# Lecture Notes: Reading the Interface of a Two-Helix Binder

The target is a putative beta-lactamase-inhibitor-like protein from Mesonia with a PepSY-like domain.

Target sequence: MMRKWIILGILTLSAVLVGQAQENLDKLPTKALEIVKVNYAGHEIDKVNADPNSGEDSYQVKFKNGTKIDFNEKGEPTQISGEEKVPYDLIPEKMKFFLENRYQDDYVTDWKMDDDGHQIEMKSGAELVFDSDGNFLRNKDL

Starting binder sequence: VSLEEQLKIVEEMIEQLEQRLQEIIEEFRRYRRRRREIAESGDGDNIEEYLQIIEEMKNLSQQIYEINQQLFALFVLRNELRKELA

Folding the sequences together gives this model.
Amino acid sequence: MMRKWIILGILTLSAVLVGQAQENLDKLPTKALEIVKVNYAGHEIDKVNADPNSGEDSYQVKFKNGTKIDFNEKGEPTQISGEEKVPYDLIPEKMKFFLENRYQDDYVTDWKMDDDGHQIEMKSGAELVFDSDGNFLRNKDL
Amino acid sequence: VSLEEQLKIVEEMIEQLEQRLQEIIEEFRRYRRRRREIAESGDGDNIEEYLQIIEEMKNLSQQIYEINQQLFALFVLRNELRKELA
Repeated sequence: MMRKWIILGILTLSAVLVGQAQENLDKLPTKALEIVKVNYAGHEIDKVNADPNSGEDSYQVKFKNGTKIDFNEKGEPTQISGEEKVPYDLIPEKMKFFLENRYQDDYVTDWKMDDDGHQIEMKSGAELVFDSDGNFLRNKDL
Repeated sequence: VSLEEQLKIVEEMIEQLEQRLQEIIEEFRRYRRRRREIAESGDGDNIEEYLQIIEEMKNLSQQIYEINQQLFALFVLRNELRKELA
């Protein structure tokens, strides 16, 4: 019974990554699903949580490599965390330009974003704060 | 002044600002450590020094912000000069 359930769960997850599935992935807003398919193709999904009553963190996708993405009820990302490099296509151009010039041997592993701006953590451990327009404000501890 | 000379000047300004930024950050961290030591002492007799440190840290934070704004403008200019010279 348990082994049969695990096999079905794996197959369903794989089907959604290639096409549409009936699992928790079909509960994601279209925008969130598109972000996962475009930016995290080839990453194996561990689990999807959907809690539409939690407000800003209504959905979460966790990958087997430990990367985790939280989405609001509209499917907009609110947090990405883990050890992997955050795909540069997700990062606003102004922030990306600053990071490439000031932190060129580093990369983003954690990113919290909301209407007030952005807070990121780099692989080096640097914690950086940007405003909503992508202007660098400060290192968090400075 | 040639584009190559302009690029060299911009790169020198970036280097000088990055060095100054590092020095200000180190000074900020030194004040932060002293503030923590005063707070952990539990005496409260160092309130004047504590308040002075808070004011100095605010000044250093403002300088860090301003230098990073200057660096961003120089990064834009450096990028444009490199494109013209490529």

All structures and effects described here were computed from models of the interface; none was measured in an experiment.

## Helix 2 against the target's helices

The first round made the swap Val76Phe on helix 2 of the binder. The change seems to hurt, and by a large margin in the prediction, so the starting design remained the reference. In that design Val76 rested against Phe97, an aromatic residue on a target helix. With Phe at position 76, the model no longer settled on a placement of the binder that could be trusted, so there are no new contacts to read. Both side chains are greasy, so loss of hydrophobic character cannot be the problem. Size is the likelier one: the larger ring may not fit where Val did.

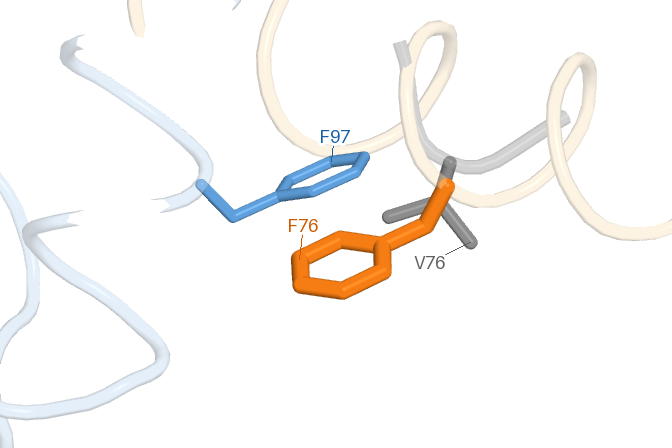
Close-up of Val76Phe with target residue Phe97; the old side chain is gray, the new one orange and the target blue. In every panel, a dashed line is a polar contact in that particular model; some don't hold up in repeat predictions, and the text doesn't count them.

The next round stayed on helix 2 with Phe75Arg. With Arg introduced, the predicted affinity of the binder for the target fell sharply, and the reference did not change. Phe75 had been touching three target residues: Phe97, Asn101 and Arg102. The variant gave no reliable pose. A plausible reason is charge, since the swap replaces a neutral aromatic ring with a positive group close to the target's own positive Arg102.

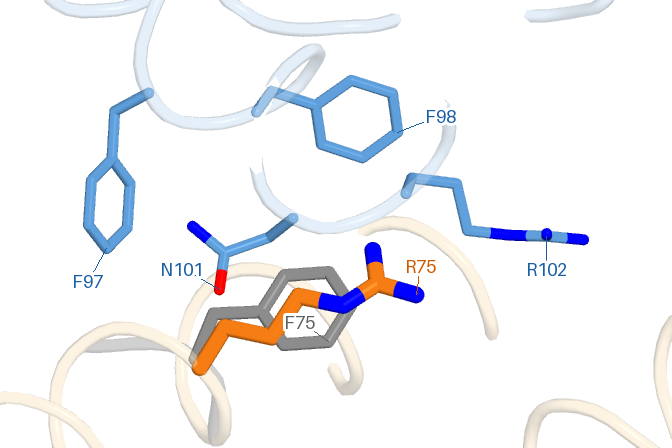
Close-up of Phe75Arg, laid onto the earlier design's pose, with target residues Phe97, Phe98, Asn101 and Arg102.

Phe72Gln came next, one helical turn before position 75. The binder bearing Gln72 is expected to stick to the target far worse than the reference, which was therefore kept. Phe72 had lain against Lys94, Phe97 and Phe98 of the target. Once it was replaced, the model again lost its grip on how the two proteins meet. Gln is polar and has no ring, so it probably makes a poor partner for the two target phenylalanines.

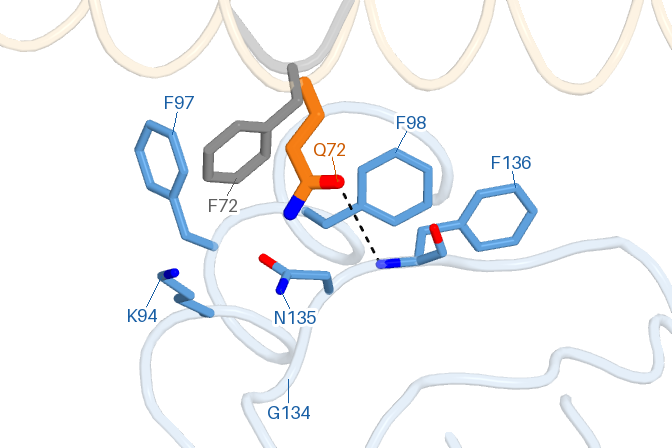
Close-up of Phe72Gln with target residues Lys94, Phe97, Phe98, Gly134, Asn135 and Phe136.

## Helix 2 along Phe136 and Leu137

The fourth round tried Gln69Val. Per the model, this probably lowers affinity for the target by a wide margin, and the reference stood. The Gln69 side chain had formed a hydrogen bond to the backbone of the target's Phe136, in a loop. Val produced no dependable pose. Its side chain cannot form hydrogen bonds, so the loss of that bond may be part of the cause.

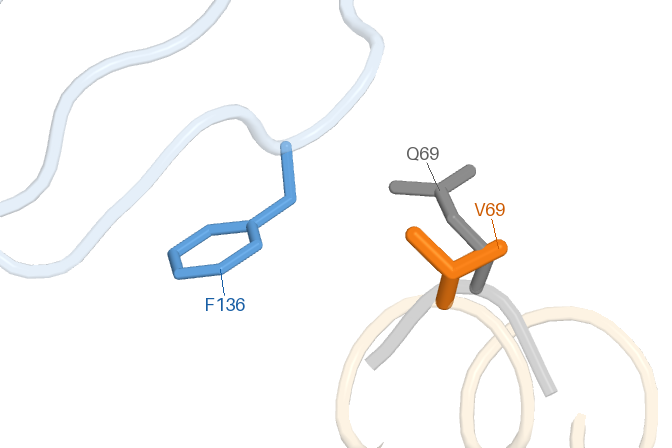
Close-up of Gln69Val with target residue Phe136.

Then came Asn68Tyr, right beside it. If this swap is applied to the binder, binding is predicted to go down, though less steeply than in the rounds so far. The reference carried on unchanged. Asn68 had touched only Phe136. Tyr68 touched Phe136 and Phe98 and formed a hydrogen bond with Asn139. Elsewhere, the binder's Glu18 gained a salt bridge with Arg102, and Phe75 reached Phe98. In exchange, Ser61 lost its hydrogen bond to the backbone of Leu142, and Phe72 lost its contact with Phe98. On contacts alone this looks like a fair trade, so they do not explain the weaker prediction. The lesson is that a longer contact list is not the same as a better interface.

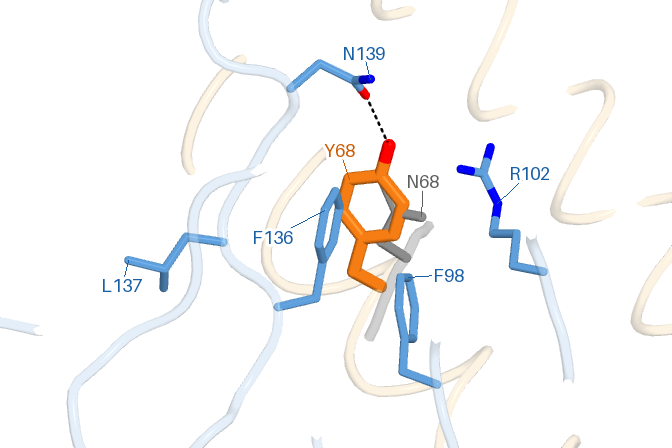
Close-up of Asn68Tyr with target residues Phe98, Arg102, Phe136, Leu137 and Asn139.

Tyr65Lys followed, further back along the same helix. The change seems to hurt according to the prediction, and the reference stayed in place. Tyr65 had sat against Leu137, a greasy residue on a target strand. Lys65 made only marginal contact with it, and the neighboring Gln69 lost its hydrogen bond to the backbone of Phe136. A charged Lys is probably a weaker partner for Leu than the ring of Tyr.

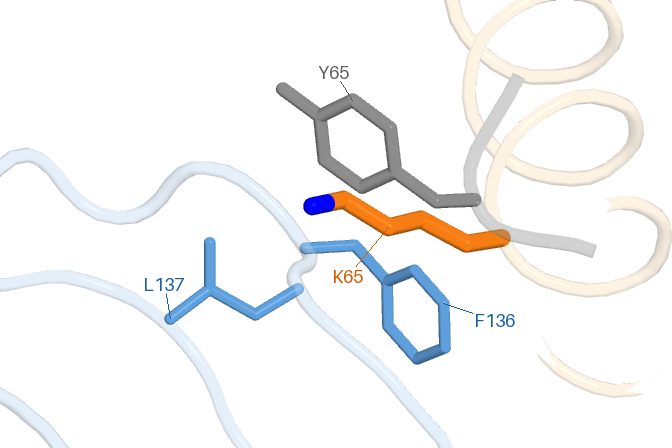
Close-up of Tyr65Lys with target residues Phe136 and Leu137.

## The start of helix 2, and Val76

The seventh round moved to the beginning of helix 2 with Ile47Asn. With Asn introduced, the predicted affinity of the binder for the target rose, and this design became the new reference. Ile47 had no lasting contact with the target, and neither did Asn47. The interface contacts therefore offer no explanation. One possibility is that a polar residue is more comfortable than Ile at a position that does not touch the target, but nothing in the contacts tests this.

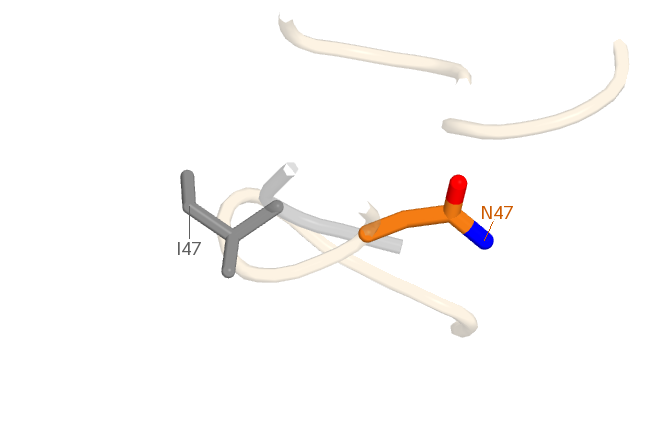
Close-up of Ile47Asn, with no target residue near enough to be drawn.

Starting from the Asn47 design, the next round returned to position 76 with Val76Glu. The binder bearing Glu76 is predicted to stick to the target far worse than the reference, so Asn47 alone was carried forward. Val76 was still resting on Phe97, and with Glu the modelled pose could not be relied on. Placing a negative charge against an aromatic ring is probably unfavorable. Read together with Val76Phe, this suggests a position that tolerates neither a charge nor a much larger greasy group.

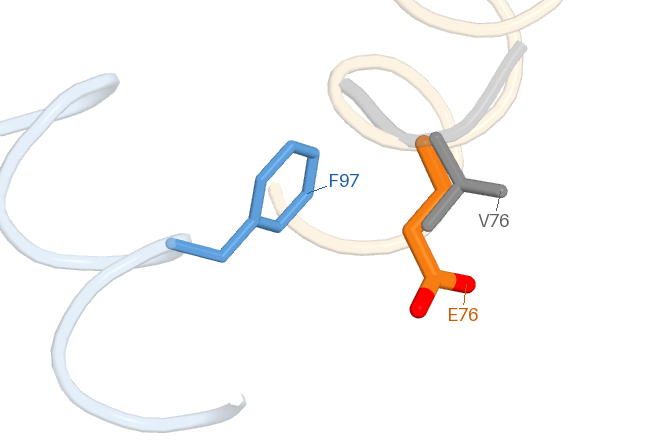
Close-up of Val76Glu with target residue Phe97.

## Helix 1 beside Arg102 and the target's last residues

Attention then shifted to helix 1 with Phe28Ala. Per the model, this probably boosts affinity for the target, and the design with Asn47 and Ala28 became the reference. Phe28 had touched Leu142, the target's last residue, and the much smaller Ala28 still did. Two other contacts with Leu142 disappeared: the hydrogen bond from Ser61 to its backbone, and the touch from Ile64. A design that lost contacts was thus predicted to bind better, which the contacts themselves cannot explain.

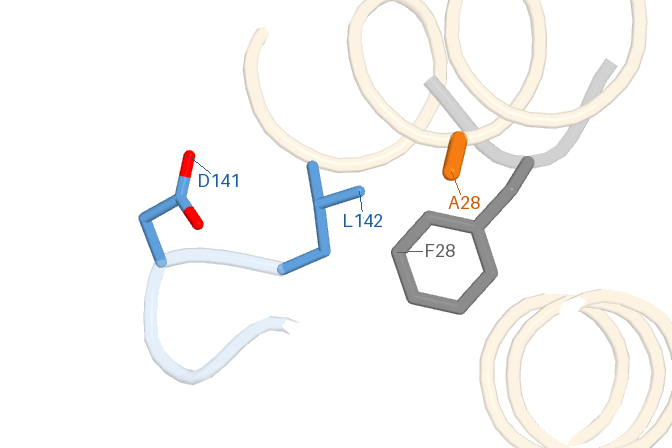
Close-up of Phe28Ala with target residues Asp141 and Leu142.

One turn further along helix 1, the following round tested Arg32His. If this swap is applied, binding is expected to go down, and the reference was retained. Arg32 had held Asp141 in two ways, with a hydrogen bond to its backbone and a salt bridge to its negative side chain. His32 only grazed that residue. His is shorter than Arg and usually carries little positive charge, which may be why it failed to replace those contacts.

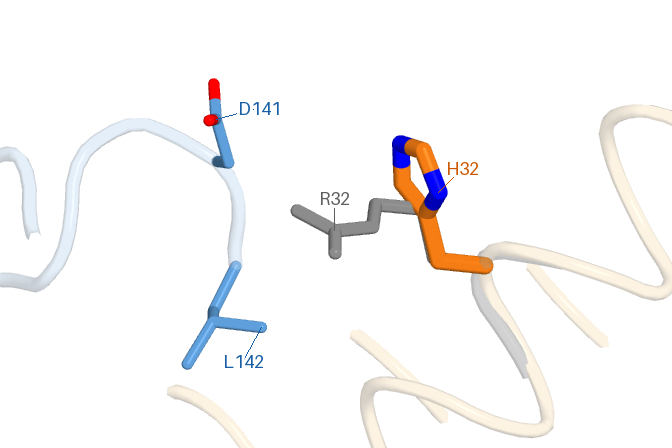
Close-up of Arg32His with target residues Asp141 and Leu142.

Leu21Arg was next, earlier on helix 1. The change seems to hurt badly in the prediction, and the reference was left as it was. Leu21 had been only at the fringe of Arg102. Arg21 formed a hydrogen bond to the backbone of Arg102 and lay against Tyr103, but the binder as a whole took up a different pose. The new contacts therefore belong to another arrangement and are not simple additions to the old one. Bringing a second positive charge close to Arg102 may have helped to push the binder out of place.

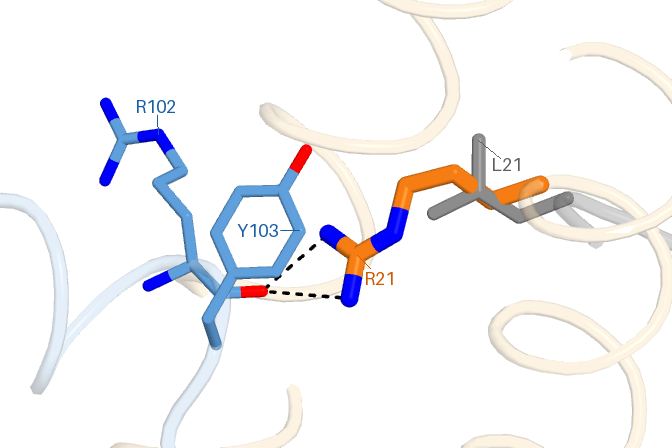
Close-up of Leu21Arg, with the old binder laid onto the new pose and target residues Arg102 and Tyr103.

Position 32 was then tried again, this time as Arg32Glu. With Glu introduced, the predicted affinity of the binder for the target held steady, and the reference was not replaced. This is a surprise on charge grounds, because Glu is negative and so is Asp141. Both contacts from Arg32 to Asp141 were indeed gone, and Glu32 had no stable contact of its own. Meanwhile the binder's Arg29 came to rest on Leu142, which may have made up for some of the loss. Since His32 also gave up the Asp141 contacts but was predicted to be worse, losing them cannot be the whole story at this position.

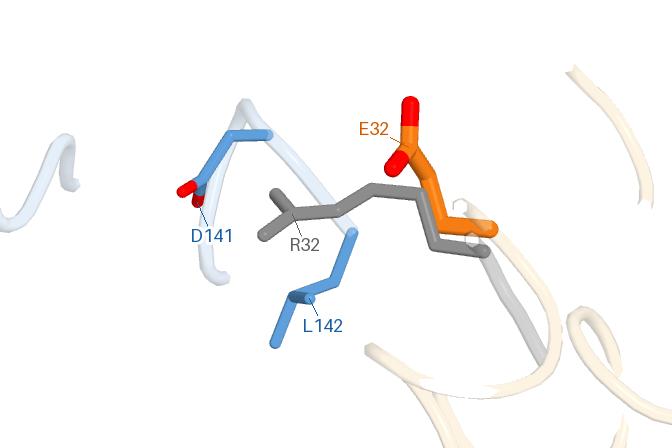
Close-up of Arg32Glu with target residues Asp141 and Leu142.

## Moving between the two helices

Tyr65Ile brought the notes back to helix 2. The binder bearing Ile65 is predicted to stick to the target far worse than the reference, which remained Asn47 with Ala28. Tyr65 had been lying on Leu137, whereas Ile65 scarcely reached it, and Gln69 again lost its hydrogen bond to the backbone of Phe136. Ile is greasy, so hydrophobic character alone does not seem to be enough here. With Lys65 also predicted to be worse, the aromatic ring of Tyr is probably what suits this spot.

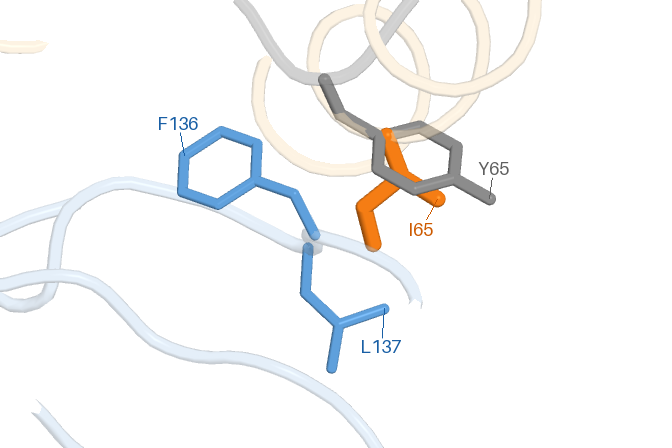
Close-up of Tyr65Ile with target residues Phe136 and Leu137.

The next round revisited position 28 on helix 1 with Ala28Leu. Per the model, this probably lowers affinity for the target, and Ala28 was kept. Both Ala and Leu touched Leu142, so that contact does not separate them. What changed was nearby: Arg32 lost its salt bridge with Asp141. A bulkier side chain at 28 may disturb its surroundings, which would agree with the earlier gain when Phe gave way to Ala.

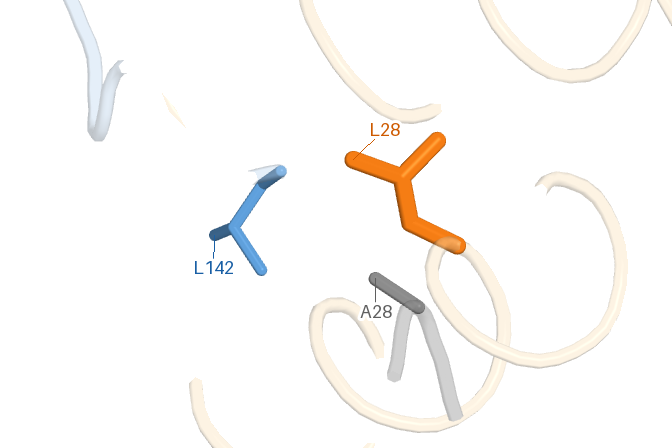
Close-up of Ala28Leu with target residue Leu142.

Gln22Glu followed, also on helix 1. If this swap is applied to the binder, binding is expected to go up, and the design with Asn47, Ala28 and Glu22 became the reference. Neither Gln22 nor Glu22 kept a steady contact with the target. The visible change was at Arg32, which gave up its hydrogen bond to the backbone of Asp141 and settled on Leu142 instead. That is one contact exchanged for another, so the reason for the gain remains open.

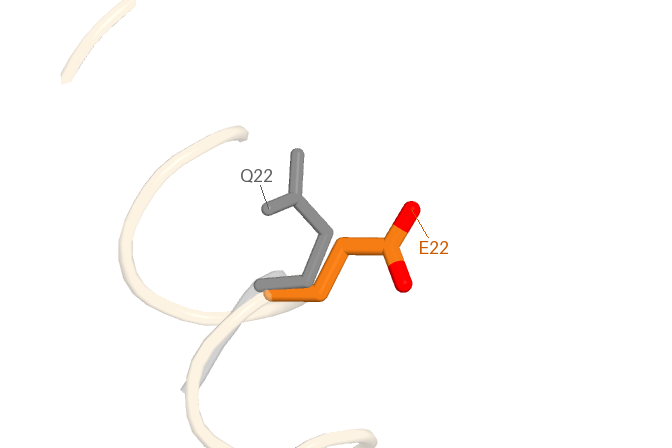
Close-up of Gln22Glu, with no target residue near enough to be drawn.

Near the start of helix 1, Val10Thr was tried. The change seems to do nothing for predicted binding, and the reference stayed put. Position 10 had no lasting contact with the target before or after. Ile25 gained a contact with Leu142 while Arg32 lost one. The two side chains are similar in size, and a modest change in polarity away from the target would not be expected to matter much.

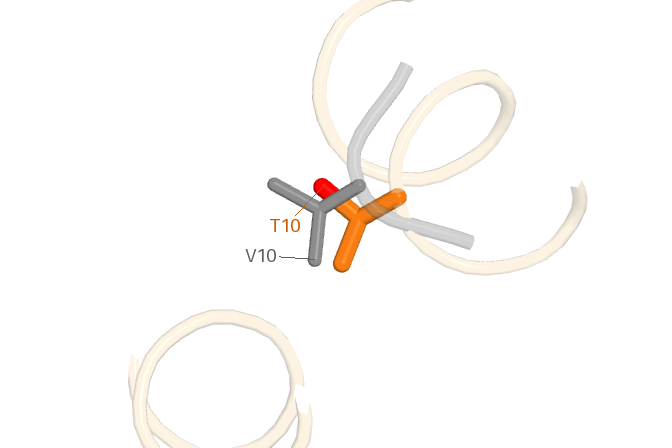
Close-up of Val10Thr, with no target residue near enough to be drawn.

## Positions 68, 18 and 61

Asn68Ala returned to a position seen earlier. With Ala introduced, the predicted affinity of the binder for the target held steady, and Asn68 was retained. In the current reference Asn68 touched Phe98 and Phe136, and Ala68 touched both as well. Around it, Arg29 gained a salt bridge with Asp141, Arg32 moved from Leu142 to Asp141, and Gln69 exchanged its hydrogen bond to the backbone of Phe136 for a contact with Asn135. The polar group of Asn68 is probably not essential, since the small Ala kept the same two neighbors.

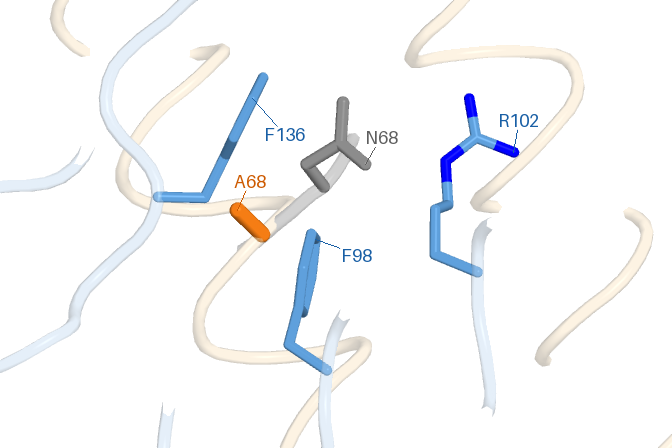
Close-up of Asn68Ala with target residues Phe98, Arg102 and Phe136.

On helix 1, Glu18Trp was the next swap. The binder bearing Trp18 is predicted to stick to the target far worse than the reference, so Glu18 stayed. Glu18 had made only light contact with Asn101 and Arg102, yet replacing it left the model without a credible pose. Trp is much larger and lacks the negative charge that suits a neighbor such as Arg102. Either difference could be responsible.

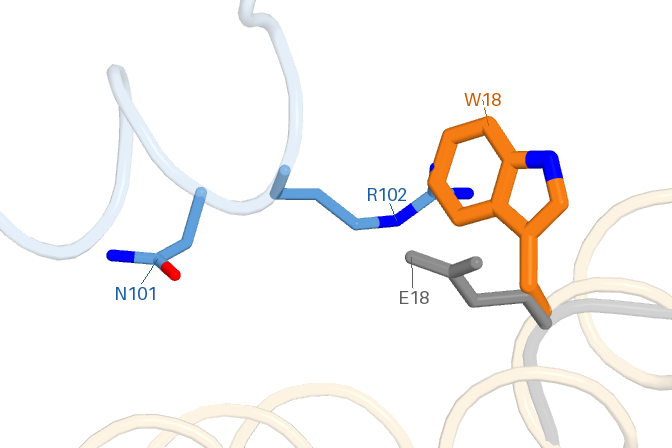
Close-up of Glu18Trp, laid onto the earlier design's pose, with target residues Asn101 and Arg102.

The last round made the swap Ser61Arg on helix 2. Per the model, it probably does not alter affinity for the target, and the reference was unchanged. Ser61 had only skimmed Arg138 and Leu142. Arg61 lay on Leu142 and formed a hydrogen bond to its backbone, while Ile25 also reached Leu142 and Arg32 regained its hydrogen bond to the backbone of Asp141. Here too, extra contacts at the target's end brought no predicted gain.

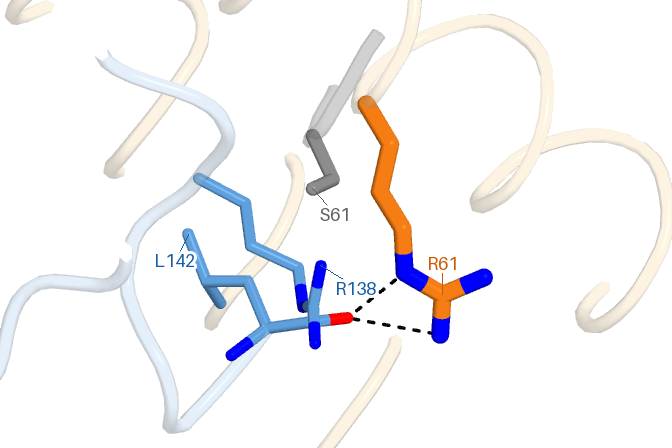
Close-up of Ser61Arg with target residues Arg138 and Leu142.

## The finished design

The best design overall is the one with Ile47Asn, Phe28Ala and Gln22Glu, and it is predicted to bind far better than the starting binder.

Final binder sequence: VSLEEQLKIVEEMIEQLEQRLEEIIEEARRYRRRRREIAESGDGDNNEEYLQIIEEMKNLSQQIYEINQQLFALFVLRNELRKELA

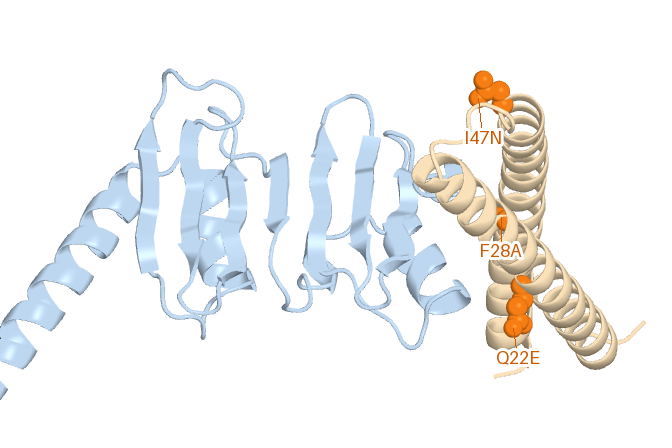
The whole final complex, with the target in pale blue, the binder in pale orange and the side chains that differ from the start as orange spheres.

## What this target wants from a binder

The predictions favor a binder whose second helix carries the interface. Phe72 and Phe75 lie against the target's helices around Phe97, and the polar or charged replacements tried there were heavily penalized. Between them and the end of the helix, position 76 favors the medium-sized, greasy Val over either a larger ring or a negative charge. Position 65 favors an aromatic Tyr against Leu137. Position 69 favors Gln, whose side chain can bond to the backbone of Phe136, although the Asn68Ala round suggests that this bond can shift without a predicted cost. Position 68 accepts Asn or Ala, but Tyr was predicted to be worse.

Helix 1 asks for more restraint. A small Ala is favored at position 28, beside Leu142. Near Arg102, the predictions disfavor Arg at position 21 and Trp at position 18. Position 32 is harder to read, since Glu matched Arg while His fell short.

Two of the three gains, at positions 22 and 47, came from residues with no steady contact with the target, so positions outside the interface deserve testing too. Finally, added contacts around Leu142 did not reliably improve the prediction, and they are best not treated as a goal in themselves.